# Ranking changes to a minibinder against a NUDIX hydrolase

The target was a NUDIX hydrolase from Actinomycetes.

Target sequence: MPVHNSHCSYCGTAYVPESAWPRVCANCGETTWLNPLPVALVMMPIIGEDGRTGLLTVRRGIEPQLGEIGLPGGFIEEGESWQQGAVRELWEETGLRADVAEVELADVLSAPSHVILLFGRVKPRPVEDLAELTAERVRTLSNGETLELVVVDHAQPLAFPLHTEMSDRFFAALG

Starting binder sequence: MKKPLEIGLFYNPKKDKITIYVSQRLAKDVSLQVWYKTKPATPEKVKELLKEAKEIIKELKKEGKV

Structure prediction before any mutation:
């Protein structure tokens, strides 16, 4: 079974098993840290033909929670802002665009794992804008990470507790 | 006004779990999900989930949503 970060990334020398973080390599002296990873997530309201407001989700094509629905999002990459990461992940997973300058922070939450989640609200879109985003297109664009687009119009469980919490807040704030 | 309710199933072979959901069609490939649950993929759990999905559909019909 491979062990994550079991060897120095600079010279390849093995660490003492289960040593604490940060780790100083006994061979080269370089220090390595183990930090939480940042994830940007998008909350895009979807306005139905009847004027009611829903929330855009994606049906997951990958683990964890394969086949369940969650907010679009993913890891923030080196060299981009969290807003840029949110907009990039929205495009990659759904084919929808948003303006980086108009992304607003909804909240930052820490998952029990080593992930920090940054939730960004973007401008609402009418449901008609989704008509051209076929399942085939989004599966191709996302390399299978998104199976289809799904709208929710009321609070309900999503694939992850923290996505559910933010969805609950979204619908409660509508009135 | 024409929002037929559908029951969908998704099988996760890696975890041997099944997700059963109730949804309505908003566009060709876009759905509005109104309910779901995921359970181990046993015959007993599938029967239970389908029964729950039918009850959700009944409730939505009573409320005039279909």
């Amino acid at each position: 079974m491979p062990v994550h970060n079991s060897h120095c990334s600079y010279c390849g020398t093995a660490y003492v098993p289960e040593s604490a973080w940060p780790r100083v390599c006994a061979n080269c002296g370089e220090t390595t840290w183990l930090n939480p990873l940042p994830v940007a997530l998008v909350m895009m309201p979807i306005i139905g033909e009847d004027g009611r407001t829903g929330l855009l989700t994606v049906r997951r094509g990958i683990e964890p929670q394969l086949g369940e629905i969650g907010l679009p999002g993913g890891f923030i990459e080196e060299g981009e802002s969290w807003q840029q990461g949110a907009v990039r992940e929205l495009w990659e997973e759904t084919g929808l665009r948003a303006d980086v300058a108009e992304v607003e922070l909804a909240d930052v939450l820490s998952a029990p794992s080593h992930v920090i989640l940054l939730f960004g609200r973007v401008k609402p879109r009418p449901v008609e804008d989704l008509a051209e985003l076929t399942a085939e297109r989004v599966r191709t664009l996302s390399n299978g990470e998104t199976l289809e687009l799904v709208v929710v119009d009321h609070a309900q469980p999503l694939a992850f507790p923290l996505h559910t919490e933010m969805s609950d807040r979204f619908f409660a704030a509508l009135g | 006004m024409k929002k037929p309710l559908e029951i969908g199933l998704f099988y996760n072979p890696k975890k041997d779990k099944i997700t059963i959901y109730v949804s309505q069609r908003l566009a060709k490939d876009v759905s509005l999900q109104v309910w779901y649950k995921t359970k181990p993929a046993t015959p007993e759990k599938v029967k239970e989930l389908l029964k729950e999905a039918k009850e959700i559909i009944k409730e939505l019909k009573k409320e005039g949503k279909v």

All structures and shifts in binding described here came from computer predictions of the interface, not from measurements.

## V34F and Y36Q

The first candidate combined V34F and Y36Q in the binder's third strand, and it ranked higher than the starting design. F34 kept the backbone hydrogen bond to target H154 and added packing against that residue, plausibly because a ring offers more surface than valine. Q36 still bonded to the backbone of target P157 but gave up the tyrosine's other contacts. Elsewhere, binder R25 formed a salt bridge with target E148. Neither change could be credited alone, and both were carried forward into the parent, the best design so far.

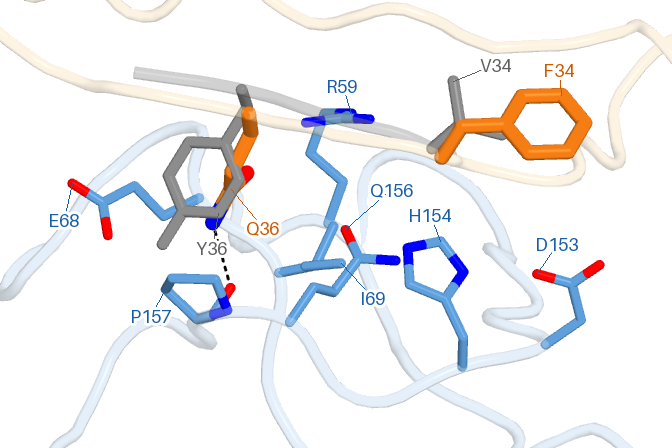
V34F and Y36Q near target E68, H154 and P157, with old side chains in gray, new ones in orange and target residues in blue. Dashes in these pictures mark polar contacts in a single prediction; the text follows the consensus of the predictions, so the two can differ.

## R25Y and W35H

Predicted affinity decreased with R25Y in the second strand and W35H in the third. The neutral tyrosine could not replace the arginine's salt bridge to target E148, and it found no lasting partner of its own. Histidine, like the tryptophan before it, only grazed target Q156. The missing charge pair was the more visible explanation, and the parent was kept.

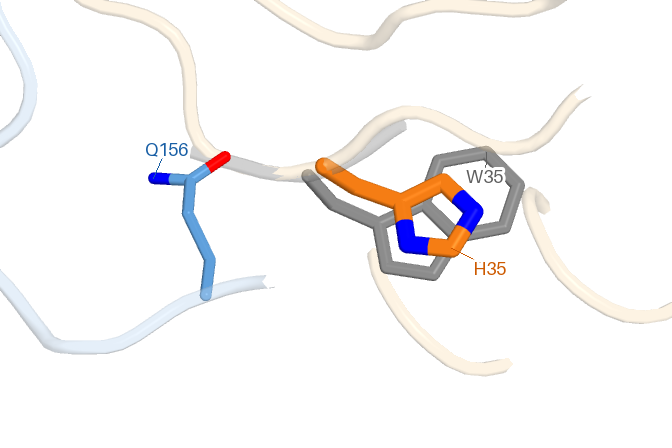
W35H beside target Q156.

## D29Q and W35E

Pairing D29Q, in the loop before the third strand, with W35E brought a large predicted loss. In the parent, D29 lay against target T134 and A135 and hydrogen bonded to the A135 backbone, while binder W35 made only marginal contact. The candidate could not be placed reliably on the target, so there were no new contacts to explain the result.

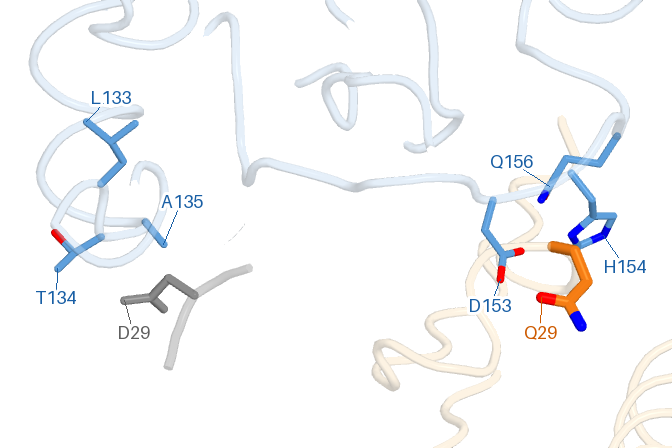
D29Q, with the candidate overlaid on the parent's pose, near target L133, T134 and A135.

## D29N and S31T

With D29N in the loop and S31T in the third strand, predicted affinity increased. Asparagine keeps the length of aspartate without its charge. It stayed against target T134 and bonded to the backbone of target A131 instead of A135. T31 retained backbone pairing with target V151, though not with L149.

Binder L26, A27 and V30 all gained contact with target V127, suggesting a snugger hydrophobic fit against that helix. The salt bridge from binder R25 disappeared, so it was evidently not required for a higher rank. This candidate became the parent.

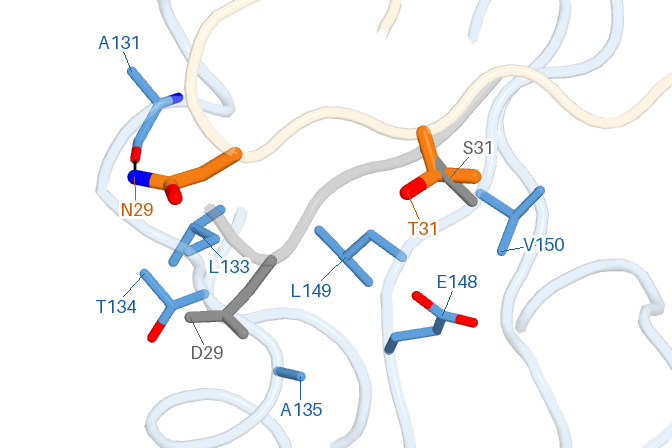
D29N and S31T among target A131, T134, A135 and L149.

## F10L and Y21F

F10L in the first strand and Y21F in the second left predicted affinity essentially unchanged. The smaller leucine still touched target G67 but no longer reached L66 or L147, while binder T19 gained contact with target G67. F21 rested against target R59 as the tyrosine had, which suggested that the ring mattered more than its hydroxyl. Neither change was adopted.

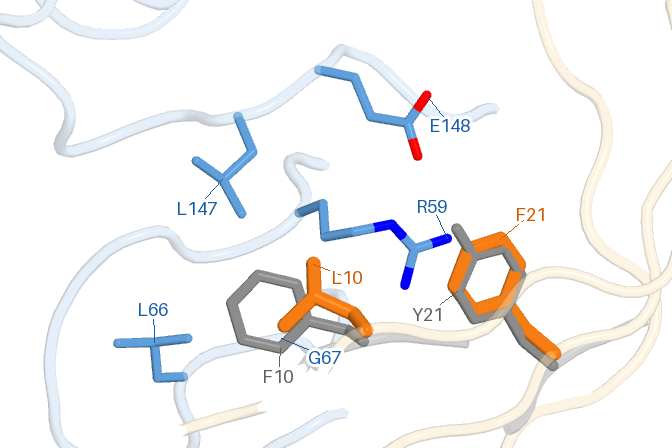
F10L and Y21F with target R59, L66, G67 and L147.

## F10I and Q33Y

A candidate carrying F10I and Q33Y ranked far lower than the parent. Binder Q33, in the third strand, had hydrogen bonded to target R59, packed against I69 and used its backbone to bond with V151 and Q156. No dependable arrangement emerged for the new complex. Because position 10 had tolerated leucine, a bulky ring at 33 was the likelier cause, although isoleucine branches differently and could have contributed.

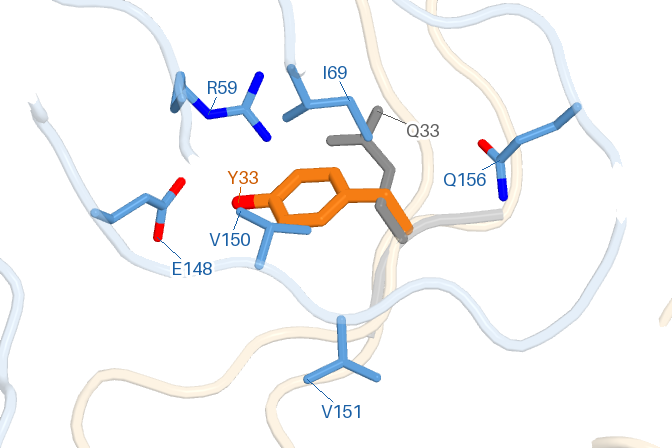
Q33Y, with the candidate superimposed on the parent's pose, near target R59, I69, V151 and Q156.

## Q33S and Q36R

The third-strand changes Q33S and Q36R decreased predicted affinity sharply. Serine preserved the backbone bonds and added a hydrogen bond to target Q156, but it fell short of R59 and I69. R36 made a salt bridge with target E68 while bringing its positive charge close to target R59, where repulsion may have cancelled the benefit. Binder N12 also lost its contacts with target E63 and L66. A new charge has to suit all its neighbours.

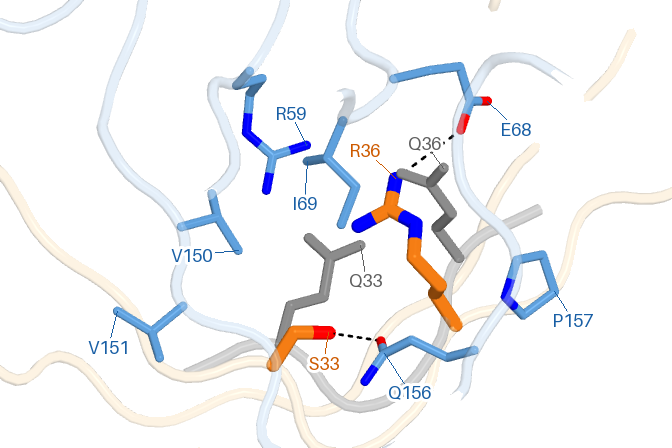
Q33S and Q36R beside target R59, E68, I69 and Q156.

## L26V and L32R

A large predicted loss followed L26V in the second strand and L32R in the third. Binder L26 had spanned target V127 and V151, whereas the shorter valine held neither. Binder L32 had lain along target V151, V152 and D153. Arginine kept only D153, forming a salt bridge there, and sat near the positive target R52. The charge pair apparently could not make up for reduced hydrophobic packing and possible repulsion.

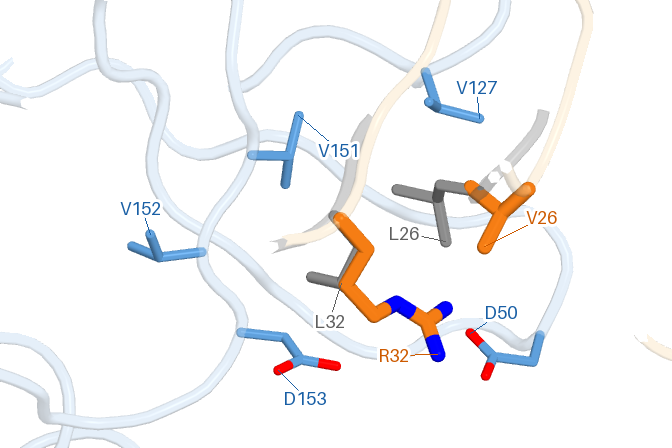
L26V and L32R with target V127, V151, V152 and D153.

## T31M and Q33G

Combining T31M with Q33G put the candidate far lower in the ranking. Both positions kept their backbone hydrogen bonds, but glycine had no side chain to offer target R59 or I69, and methionine added no contact. Binder A27 also parted from target V127. Glycine's flexibility tends to destabilize strands, which may have added to the cost. Backbone pairing alone did not preserve predicted affinity.

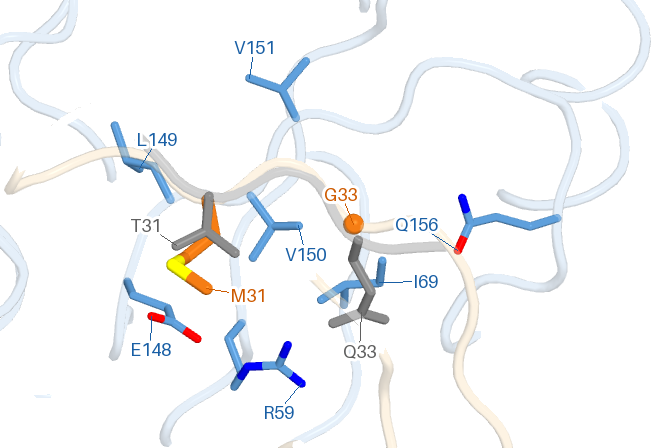
T31M and Q33G near target R59, I69, V151 and Q156.

## T19F and Q33Y

Predicted affinity fell steeply when T19F, in the second strand, accompanied Q33Y. Binder T19 had only brushed target L66, G67 and E68, and the candidate's position on the target was too uncertain to interpret. The same had happened when Q33Y had a different partner, strengthening the suspicion that tyrosine fitted poorly at 33 without clearing T19F.

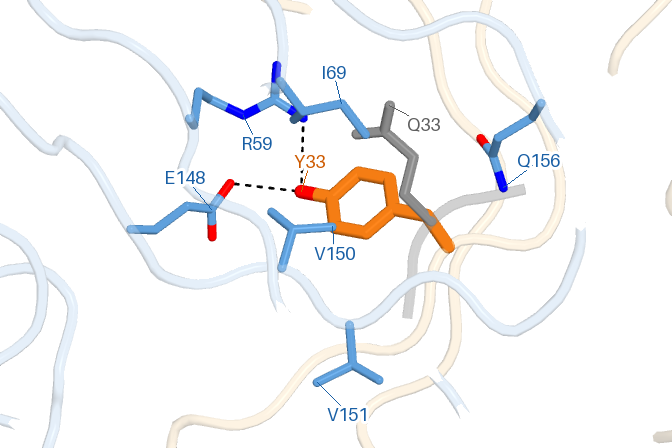
Q33Y among target R59, I69, V150 and Q156.

## F34L and Q36I

F34L and Q36I together produced a large predicted loss. They removed the ring that lay against target H154 and the amide that, in this parent, touched target E68 and bonded to the I69 backbone. Aliphatic side chains can supply neither aromatic contacts nor hydrogen bonds. That explanation remained tentative, since the prediction gave no trustworthy placement for this binder.

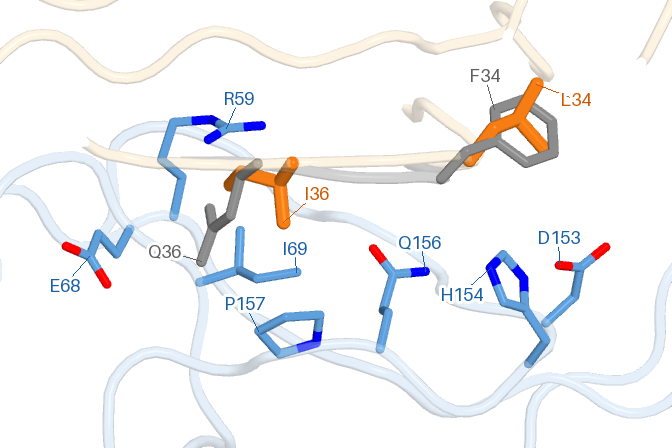
F34L and Q36I with target E68, I69, H154 and P157.

## Y21W and T31S

The candidate with Y21W and T31S ranked lower. Tryptophan still leaned on target R59, and serine still paired with the backbone of target V151, so the direct contacts explained little. Elsewhere, binder A27 and V30 left target V127, and binder W35 lost a backbone bond to target Q156. Threonine favors strands more than serine does and may have helped hold this segment in place.

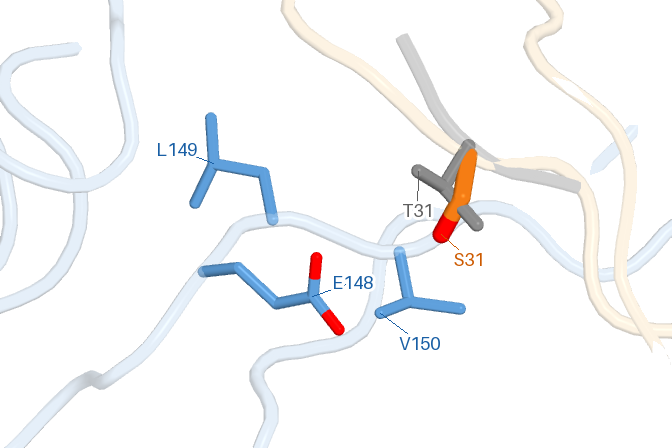
T31S alongside target E148, L149 and V150.

## V30L and L32M

V30L and L32M, both in the third strand, greatly decreased predicted affinity. In the parent, V30 nestled against target V127 and L130, and L32 covered target V151 through D153. The replacements were also hydrophobic, yet no reliable bound structure was obtained. Side-chain shape may therefore have mattered at one or both positions, beyond simply being nonpolar.

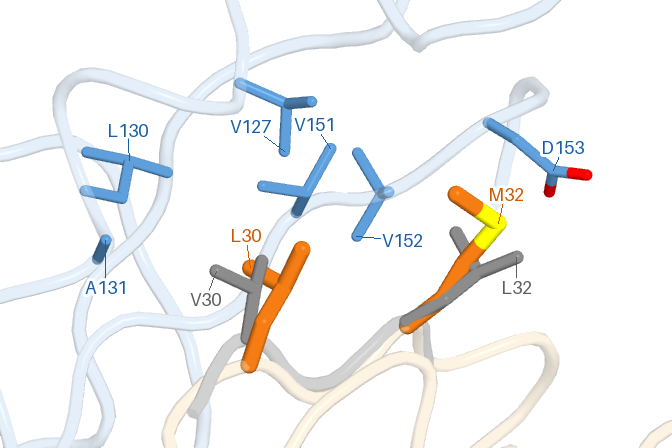
V30L and L32M near target V127, L130, V151 and D153.

## L26S and F34I

With L26S and F34I, the design ranked far below the parent. The small, polar serine gave up target V127 and V151, while isoleucine kept the backbone bond to target H154 without the ring's packing. Binder N29 also lost its hold on target A131 and T134. New contacts from binder T31 to target E148 and V150 apparently could not compensate.

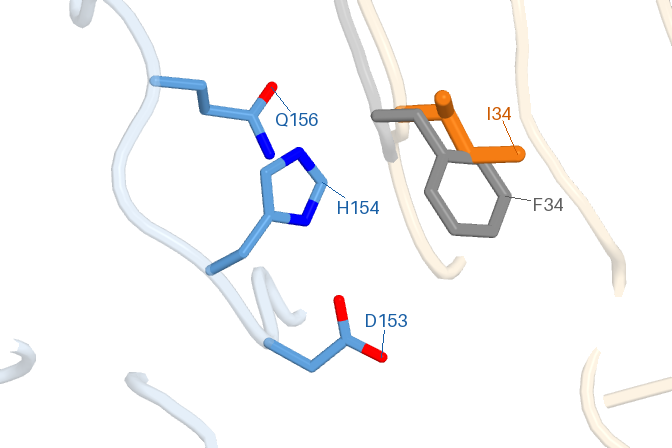
F34I beside target D153, H154 and Q156.

## Y21W and Q33S

Bringing Y21W and Q33S together gave a predicted loss. W21 maintained contact with target R59, but S33 again traded target R59 and I69 for another bond to Q156. Binder L26 also came away from target V127 and V151. These losses seemed to outweigh the additions, which included a restored salt bridge between binder R25 and target E148.

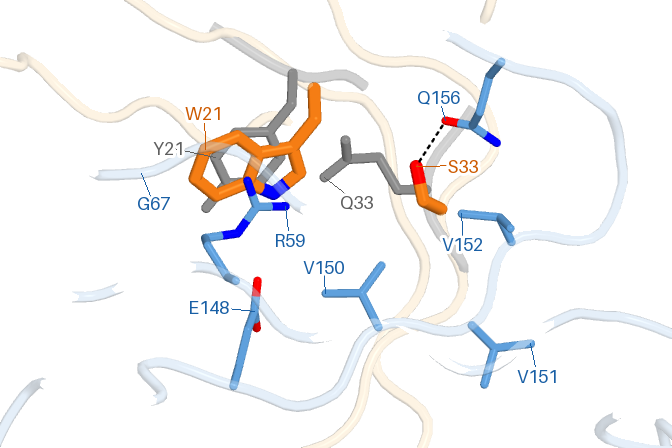
Y21W and Q33S with target R59, G67, V151 and Q156.

## A27L and Q33S

Predicted affinity decreased when A27L, in the second strand, was paired with Q33S. Leucine extended the alanine's contact with target V127 to L130 and A131, although binder V30 lost its own contact with V127. Serine once more missed target R59 and I69. Any benefit from the leucine could have been masked by Q33S, so its own effect stayed unresolved, and the parent was retained.

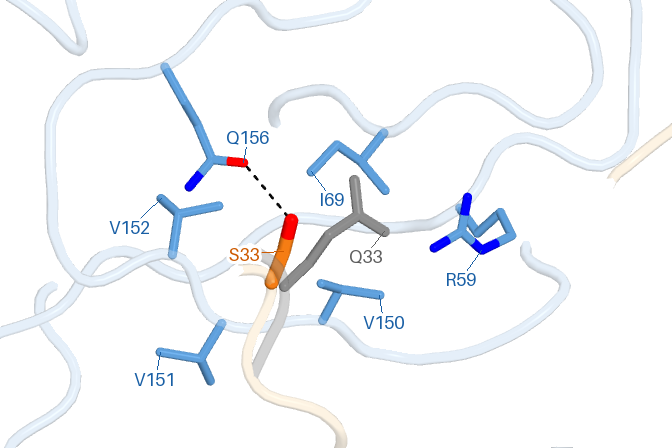
Q33S near target R59, I69, V151 and Q156.

## The design with D29N, S31T, V34F and Y36Q

The best design overall carried D29N, S31T, V34F and Y36Q. It ranked far higher than the start, and its interface was predicted with confidence.

Final binder sequence: MKKPLEIGLFYNPKKDKITIYVSQRLAKNVTLQFWQKTKPATPEKVKELLKEAKEIIKELKKEGKV

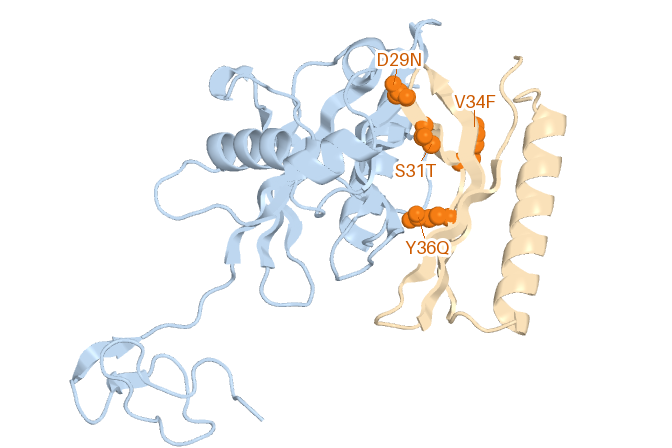
The whole final complex, with the target in pale blue, the binder in pale orange and side chains that differ from the start as orange spheres.

## What the predictions favored for this target

The predictions favored a binder whose third strand made backbone hydrogen bonds with target V151, H154 and Q156. Glutamine at binder position 33 appeared central, being long and polar enough to reach target I69 and bond with R59. Every candidate with serine, glycine or tyrosine there ranked lower, though each carried another change too.

Hydrophobic packing came from binder L26, A27, V30 and L32 against target V127, L130, V151 and V152. The preferred pairs were a neutral N29 with a strand-favoring T31, and an aromatic F34 against target H154 with a polar Q36 beside target E68. Binder positions 10 and 21 seemed more forgiving, accepting leucine and phenylalanine together.

The rankings argued against shortening binder L26, replacing the ring at 34, or reshaping positions 30 and 32 together. They also disfavored candidates with arginine at 32 or 36, where a salt bridge to target D153 or E68 came with a like charge nearby at R52 or R59.